# Editing a minibinder against glycine cleavage system protein H

The target is glycine cleavage system protein H from an unclassified Desulfovibrio.

Target sequence: MSLIPEDLRYSKDHMWVRMKDGEAVIGVTDYAQAQMDGITYMRIPSAGSHLAVGEVCGMVESSKPTKDLICPVKGEVAEANVALDSTPELCNKDPYGKGWILRIKTVEAPKDLMDAAAYADFCKTASK

Starting binder sequence: SPEEEAREERLLRELLARLRAARTVEEARRAFYPFWGRYQGRISNETMARAVRLYQAAKEALQ

Folding the sequences together gives this model.
Amino acid sequence: MSLIPEDLRYSKDHMWVRMKDGEAVIGVTDYAQAQMDGITYMRIPSAGSHLAVGEVCGMVESSKPTKDLICPVKGEVAEANVALDSTPELCNKDPYGKGWILRIKTVEAPKDLMDAAAYADFCKTASK
Amino acid sequence: SPEEEAREERLLRELLARLRAARTVEEARRAFYPFWGRYQGRISNETMARAVRLYQAAKEALQ
Repeated sequence: MSLIPEDLRYSKDHMWVRMKDGEAVIGVTDYAQAQMDGITYMRIPSAGSHLAVGEVCGMVESSKPTKDLICPVKGEVAEANVALDSTPELCNKDPYGKGWILRIKTVEAPKDLMDAAAYADFCKTASK
Repeated sequence: SPEEEAREERLLRELLARLRAARTVEEARRAFYPFWGRYQGRISNETMARAVRLYQAAKEALQ
């Protein structure tokens, strides 16, 4: 059973979103890192990059095929988690805390994100 | 367009040559990620998907 915090929102591309006053922090869900059998390396954009919903915002490597990270929000990257350059396993061990990936200044509230219950149901039926 | 397709094919050939010269996974990453950073969103999704597959194959050959 994967962890799905109740206070977050989730995308169909398995990203979590924590909203706070015009900013979003995003990362990979516990479900997604488990499906990859653990993330071993990742590449993320620099601060100052501008992202749209659905745009590739990074890449993760594992023992399985490399996967794109798909941005769940629109905005400008205010901060990228530099700890992930040397310690990508933070995404595996603490996906919702120290495993955060990007902090993004947003100009509008994200739409079409799932709450935890919807995401849990999505994971049961989609499996991808 | 034919011109864009020819350009993208040349980019893939250049990437492949750098990947084939790599002797470690780390060298393959140093070839691939500058390409990804430079061309993500600036070439067709199909060409980037091909580049990713070339990179994945290179990593598998080096492990």

Nothing here was measured: all structures and binding outcomes are computed predictions.

## Design 1: Val52Ile

Binder Val52, in helix 3, only grazes target Met59, and isoleucine lengthens it by a methyl group. Grafting Val52Ile onto the starting binder, our baseline, is predicted to loosen its grip. The variant has no reliable docked arrangement, so contacts cannot explain the loss. The baseline stays.

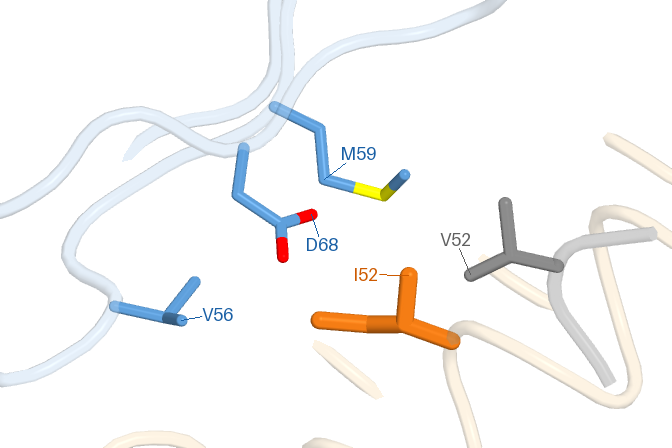
Val52Ile near target Val56, Met59 and Asp68, with the old side chain gray, the new one orange and target residues blue. In every panel, a dashed line is a polar contact in that particular model; the text counts only contacts that most of the models share.

## Design 2: Glu4Arg, Val52Ile, Gln56Lys

Binder Glu4, in helix 1, has no lasting target contact. In helix 3, Val52 grazes target Met59, and Gln56 brushes target Pro65 and Thr66. Here the edits together raise predicted binding, and all three enter the baseline.

Lys56 rests against target Thr66 and forms a salt bridge with target Asp68. Ile52 lightly touches target Val56, Gly58, Met59 and Asp68, while Arg4 stays uninvolved. Binder Gln40 trades target Val56 for Pro45 and hydrogen bonds to Ser46, and binder Lys59 stops packing against target Glu61. Since Val52Ile alone fared worse, the new charge pair is an attractive explanation, but its effect is not isolated.

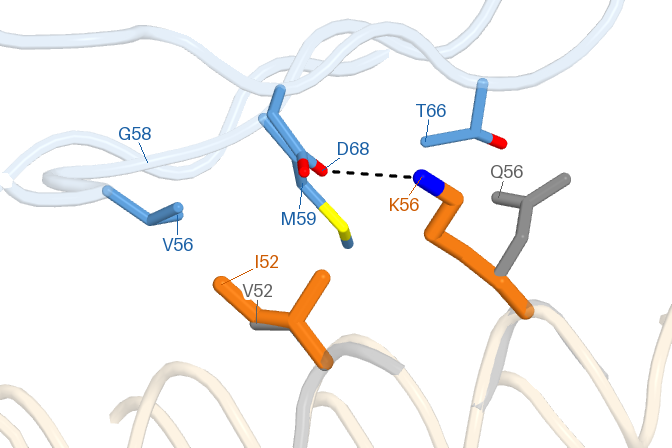
Gln56Lys and Val52Ile near target Val56, Gly58, Met59, Thr66 and Asp68, with the old binder overlaid on the new pose.

## Design 3: Ala31Val

Binder Ala31 sits in helix 2 with no regular target contact. With Ala31Val in place, the binder is predicted to bind much better, and the edit is carried forward.

Val31 makes no steady contact either, but binder Trp36 gains a hydrogen bond to the backbone of target Ile44. The larger hydrophobic side chain may adjust the binder's own packing and so the presentation of helix 2, though the contacts do not establish this.

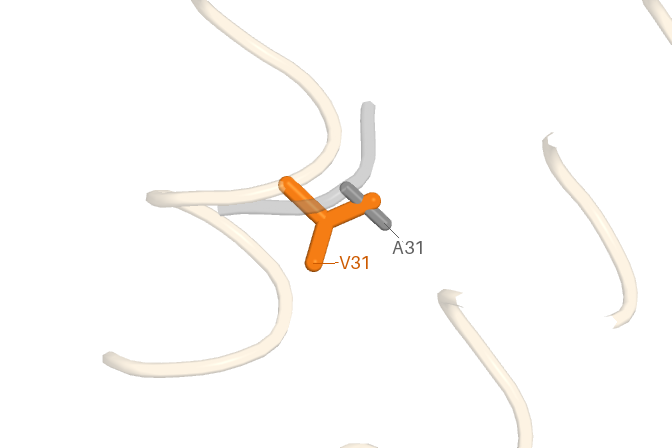
Ala31Val, with no target residue close enough to draw.

## Design 4: Phe32Ile, Tyr33Phe, Gln40Glu

In helix 2, binder Phe32 lies against target Met59, while Tyr33 contacts target Tyr41, Arg43 and Met59 and hydrogen-bonds to Glu61. Binder Gln40, in a loop, touches target Pro45 and hydrogen-bonds to Ser46 and Ser49. As a result of these edits, predicted affinity drops sharply, and the baseline is kept.

No dependable pose emerges. The edits remove an aromatic ring, a hydroxyl and an amide's hydrogen-bond donor at once, and any of these losses could matter.

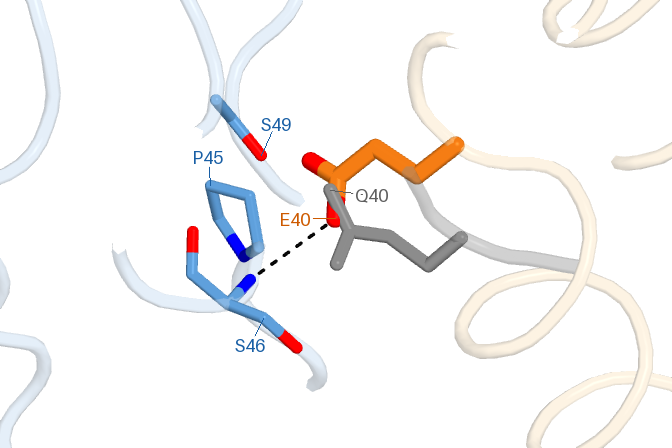
Gln40Glu beside target Pro45, Ser46 and Ser49.

## Design 5: Pro34Glu

Binder Pro34 lies within helix 2 and has no steady partner on the target. The predicted outcome for Pro34Glu, compared with the baseline, is a gain, so Glu34 is adopted.

Glu34 also lacks a steady partner, and binder Trp36 loses its hydrogen bond to target Ile44, so the contacts do not explain the improvement. Proline cannot donate a backbone hydrogen bond, and replacing it may steady the helix that carries binder Phe32, Tyr33 and Trp36.

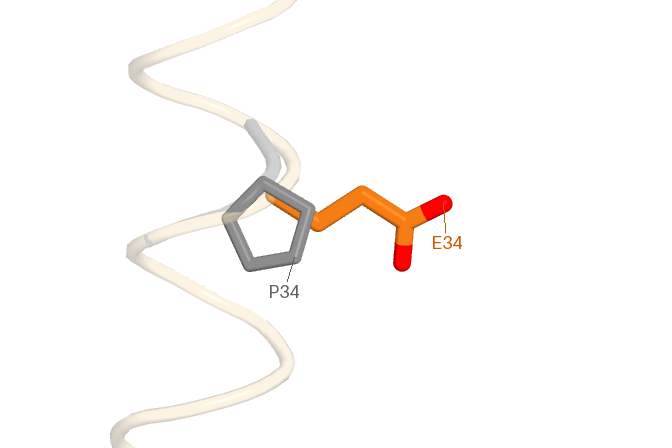
Pro34Glu, with no target residue within drawing distance.

## Design 6: Ile52Phe, Lys56Arg, Lys59Arg

Along helix 3, binder Ile52 now nestles against target Gly58 and Met59. Binder Lys56 pairs with target Asp68 and touches Thr66, while Lys59 pairs with target Glu61 and hydrogen-bonds to Thr66. Given these edits, the variant is expected to fall far short of the baseline, which stands.

The binder docks differently. Phe52 meets target Pro45, Leu51 and Val56; Arg56 moves to target Val53, Gly54 and Glu55; and Arg59 pairs with target Asp68. The bulkier side chains may not fit the original arrangement, even though the charges are preserved.

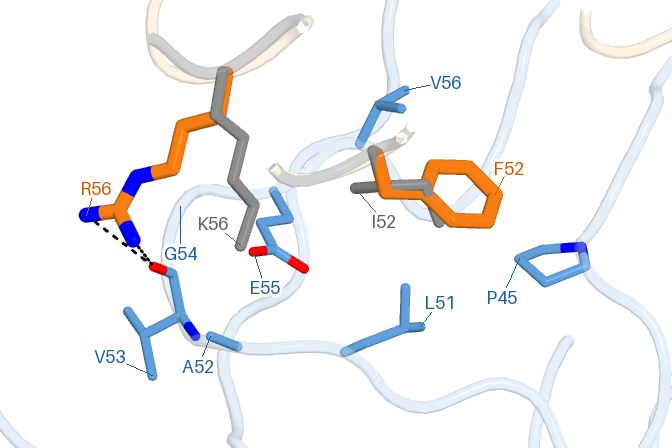
Ile52Phe and Lys56Arg near target Pro45, Leu51, Val53, Gly54, Glu55 and Val56, with the old binder overlaid on the new pose.

## Design 7: Phe32Arg

Binder Phe32 sets its ring against target Met59. Grafting Phe32Arg onto the baseline is predicted to weaken its grip greatly, so Phe32 stays.

The variant cannot be placed with confidence. Methionine's nonpolar side chain suits an aromatic neighbour, whereas arginine probably pays to bury its charge and may be repelled by nearby target Arg43.

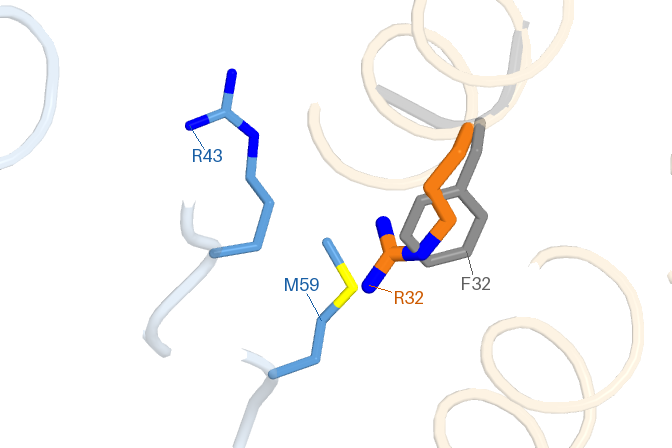
Phe32Arg near target Arg43 and Met59, overlaid on the baseline's pose.

## Design 8: Lys59Ile

Binder Lys59 forms a salt bridge with target Glu61 and a hydrogen bond with target Thr66. Here Lys59Ile lowers predicted binding steeply, and the baseline is unchanged.

There is no trustworthy pose to inspect. Isoleucine can make neither polar interaction, which probably leaves this acidic part of the target without an important partner.

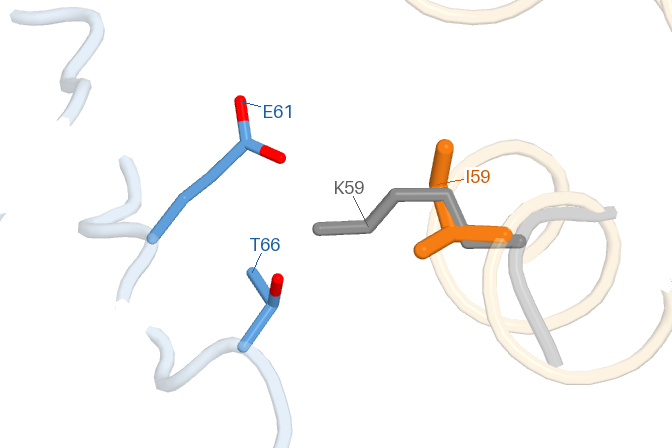
Lys59Ile near target Glu61 and Thr66, overlaid on the baseline's pose.

## Design 9: Tyr33Phe

Binder Tyr33 leans on target Arg43 and Met59 and hydrogen-bonds to target Glu61. With Tyr33Phe in place, the binder is predicted to bind less well, and tyrosine is retained.

Phe33 contacts target Tyr41 and Arg43, but loses Met59 and the bond to Glu61. The missing hydroxyl is the likely cost. Binder Trp36 regains its hydrogen bond to target Ile44; having also vanished in the improved design 5, that bond is a poor guide to the outcome.

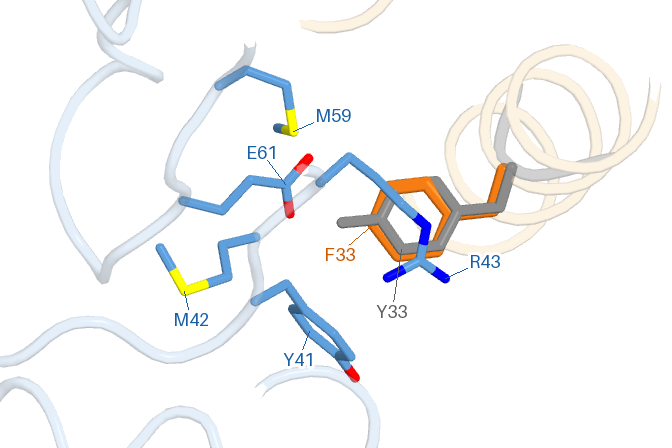
Tyr33Phe among target Tyr41, Arg43, Met59 and Glu61.

## Design 10: Lys59Ala

Binder Lys59 links target Glu61 and Thr66, and alanine trims it to a methyl group. As a result of Lys59Ala, predicted affinity falls markedly. The baseline holds.

The docking is again uncertain. Alanine is small and favors helices, so the loss it shares with isoleucine points to the missing lysine amine more than to crowding.

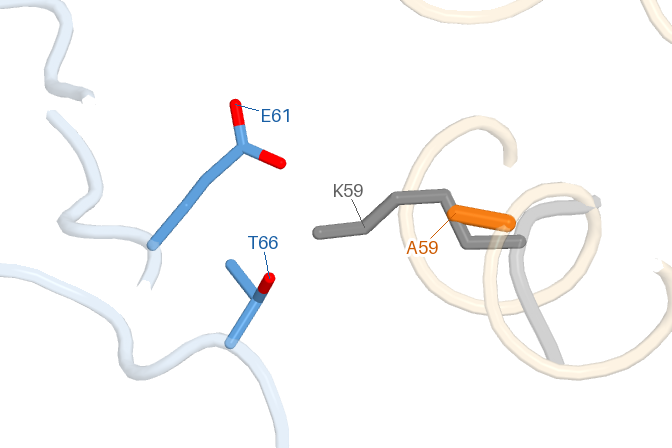
Lys59Ala near target Glu61 and Thr66, overlaid on the baseline's pose.

## Design 11: Arg29Pro

Binder Arg29, in helix 2, lies along target Tyr41 and forms a salt bridge with target Glu61. The predicted outcome for Arg29Pro is a large loss against the baseline, so the edit is dropped.

No convincing complex is predicted. Proline removes the charge and may also distort the helix, and this design cannot separate the two effects.

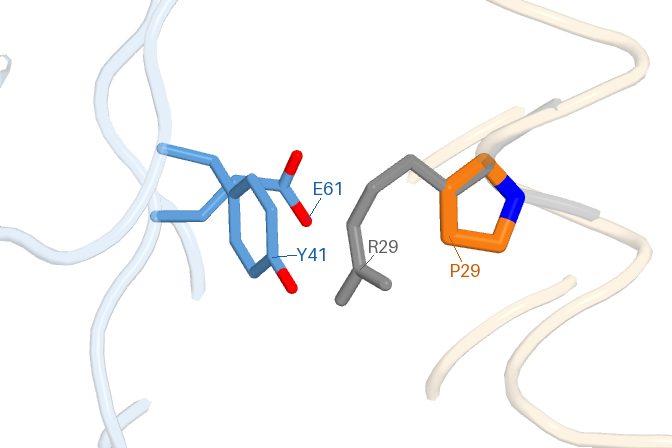
Arg29Pro near target Tyr41 and Glu61, overlaid on the baseline's pose.

## Design 12: Phe32Tyr, Gln40Leu, Asn45Phe

Binder Phe32 touches target Met59, and Gln40 hydrogen-bonds to target Ser46 and Ser49. Binder Asn45, in helix 3, hydrogen-bonds to target Glu55 and the backbone of His50. Given these edits, the variant is expected to bind far more weakly than the baseline, and none is kept.

Its placement is unreliable. Leucine and phenylalanine cannot replace the amides' hydrogen bonds, and tyrosine adds a polar group at a nonpolar contact. Each is a possible cause.

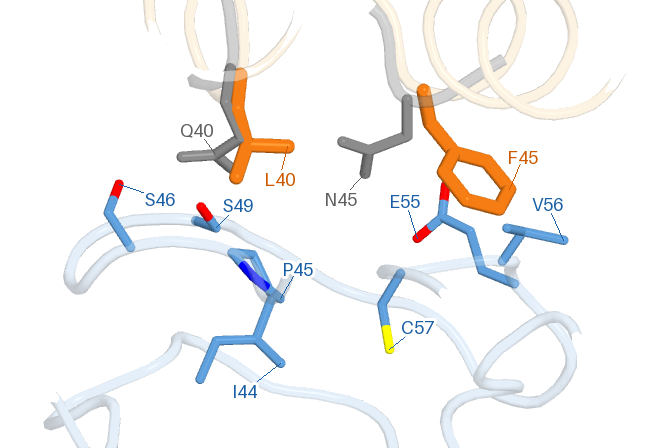
Gln40Leu and Asn45Phe near target Pro45, Ser46, Ser49 and Glu55, overlaid on the baseline's pose.

## Design 13: Tyr55Lys

Binder Tyr55, in helix 3, rests on target Met59 and Glu61 and hydrogen-bonds to the latter. Grafting Tyr55Lys onto the baseline loosens its predicted grip considerably, so Tyr55 remains.

The variant has no well-defined pose. Lysine could in principle pair with target Glu61, but its flexible chain probably cannot replace a ring that both covers Met59 and holds a hydroxyl in position.

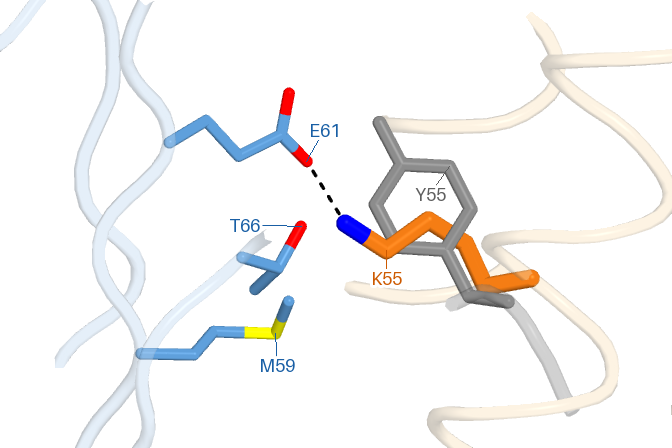
Tyr55Lys beside target Met59, Glu61 and Thr66.

## Design 14: Lys59Arg

Binder Lys59 engages target Glu61 and Thr66 through its amine, and arginine offers the same charge on a broader group. Here Lys59Arg greatly lowers predicted binding, and the baseline stays.

Arg59 keeps the salt bridge and hydrogen-bonds to the backbone of target Ser62 and Lys64, but touches Thr66 without bonding to it. Meanwhile, binder Tyr33 loses target Met59, and binder Trp36 loses target Gly58. Accommodating arginine may disturb the central packing. Taken with the isoleucine and alanine variants, this suggests the site needs lysine's shape as well as its charge.

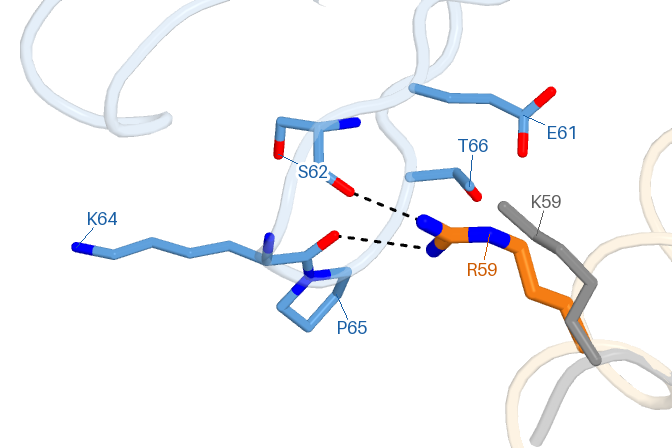
Lys59Arg among target Glu61, Ser62, Lys64 and Thr66.

## Design 15: Tyr33Trp, Gln40Arg, Asn45Glu

Binder Tyr33 contacts target Arg43, Met59 and Glu61. Binder Gln40 bonds to target Ser46 and Ser49, and Asn45 to target His50 and Glu55. With these edits in place, the binder is predicted to bind much worse, and the baseline is retained.

No credible pose is found. Tryptophan lacks tyrosine's hydroxyl, arginine may be too long for the serine contacts, and Glu45 would bring a negative charge toward target Glu55. Their separate contributions are unknown.

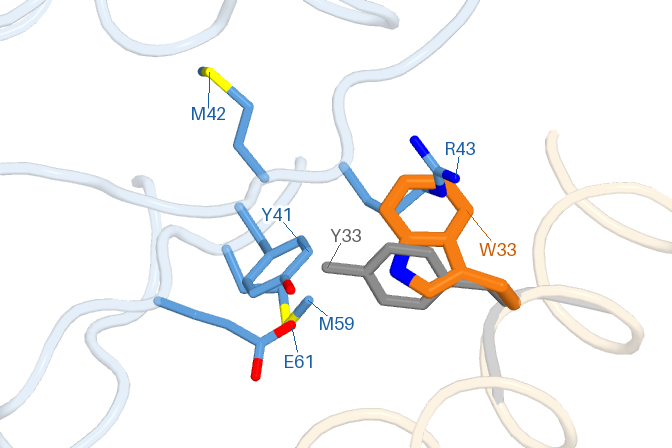
Tyr33Trp near target Tyr41, Arg43, Met59 and Glu61, overlaid on the baseline's pose.

## Design 16: Glu5Arg, Glu46Arg, Lys56Gln

Binder Glu5, in helix 1, and Glu46, in helix 3, have no persistent target contacts. Binder Lys56 touches target Thr66 and pairs with Asp68. As a result of these edits, predicted affinity decreases substantially, so all are discarded.

Neither new arginine engages the target steadily. Gln56 touches target Pro65 and hydrogen-bonds to Thr66, binder Arg53 takes over the salt bridge to target Asp68, and binder Ile52 loses target Gly58. As in design 2, the result fits a preference for Lys56, although the two charge reversals could also contribute.

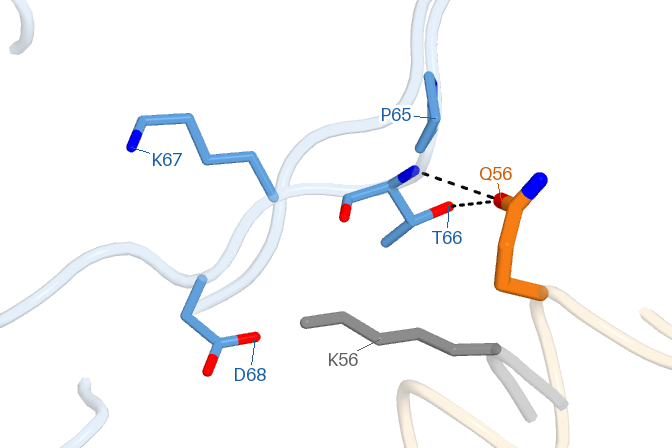
Lys56Gln beside target Pro65, Thr66, Lys67 and Asp68.

## Design 17: Asn45Arg

Binder Asn45 sits against target Glu55, hydrogen-bonding to it and to the backbone of His50. The predicted outcome for Asn45Arg is a heavy loss relative to the baseline, and Asn45 is kept.

Arg45 preserves the bond to target His50 and forms a salt bridge with Glu55, while binder Gln40 loses its bond to the backbone of target Ser46. These changes do not readily explain so large a drop. A compact amide may simply fit better, and a new salt bridge need not repay the cost of ordering a long side chain.

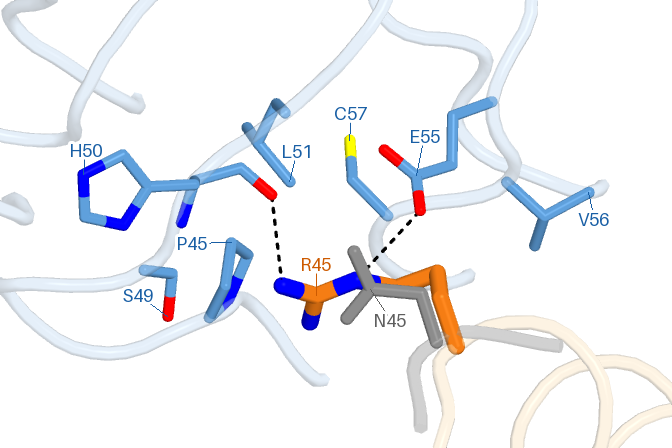
Asn45Arg near target Ser49, His50 and Glu55.

## Design 18: Arg29Tyr, Ala49Leu, Ile52Leu

Binder Arg29 contacts target Tyr41 and Glu61. In helix 3, binder Ala49 touches target Val56, and Ile52 meets target Gly58 and Met59. Given these edits, the variant is expected to trail the baseline by a wide margin, and it is set aside.

Its binding mode is unresolved. Tyrosine gives up the salt bridge to target Glu61, while the leucines may crowd or reshape close contacts. No single edit can be blamed.

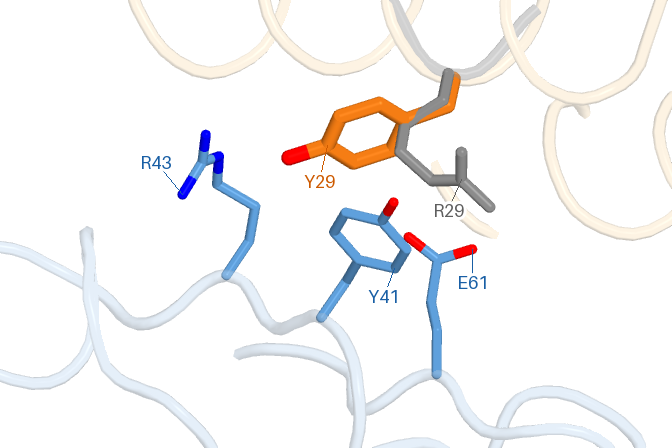
Arg29Tyr near target Tyr41, Arg43 and Glu61, overlaid on the baseline's pose.

## The best design

Design 5 is the best overall, carrying Glu4Arg, Ala31Val, Pro34Glu, Val52Ile and Gln56Lys. It is predicted to bind far better than the starting binder, and its interface is modelled with confidence.

Final binder sequence: SPEREAREERLLRELLARLRAARTVEEARRVFYEFWGRYQGRISNETMARAIRLYKAAKEALQ

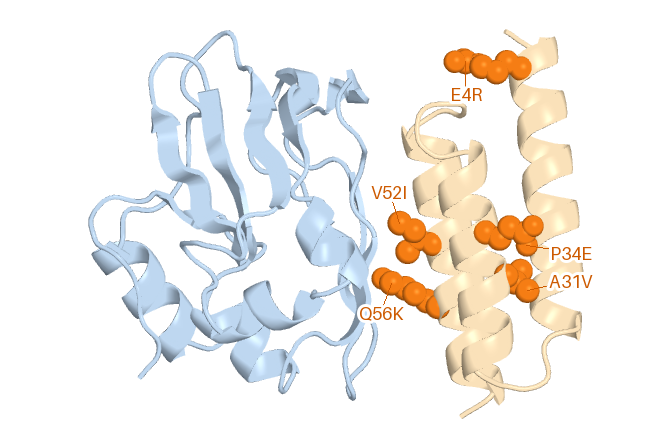
The final complex, with the target pale blue, the binder pale orange and side chains that differ from the start as orange spheres.

## What this target wants from a binder

The predictions favor aromatic and hydrophobic cover over the target's strands. Binder Phe32, Tyr33, Ile52 and Tyr55 surround target Met59. Binder Trp36 lies against target Arg43, Ile44 and Gly58, and the small Ala49 meets target Val56, though Trp36 was never edited and Ala49 never alone.

Around that patch, they favor well-fitted polar partners. Target Glu61 takes salt bridges from binder Arg29 and Lys59 and hydrogen bonds from Tyr33 and Tyr55. Lysine beats every alternative tried at binder position 59, and Lys56 appears to suit target Asp68, although it was only changed alongside other edits. Neutral amides fit the other edge, with binder Gln40 at target Ser46 and Ser49, and binder Asn45 at target His50 and Glu55. Within helix 2, Val31 and Glu34 improve predicted binding without steady target contact.

The predictions argue against replacing binder Phe32 or Tyr55 with a positive charge, removing the Tyr33 hydroxyl, or putting proline in helix 2. They also disfavor arginine at binder positions 45 and 59, even though it forms a salt bridge at each.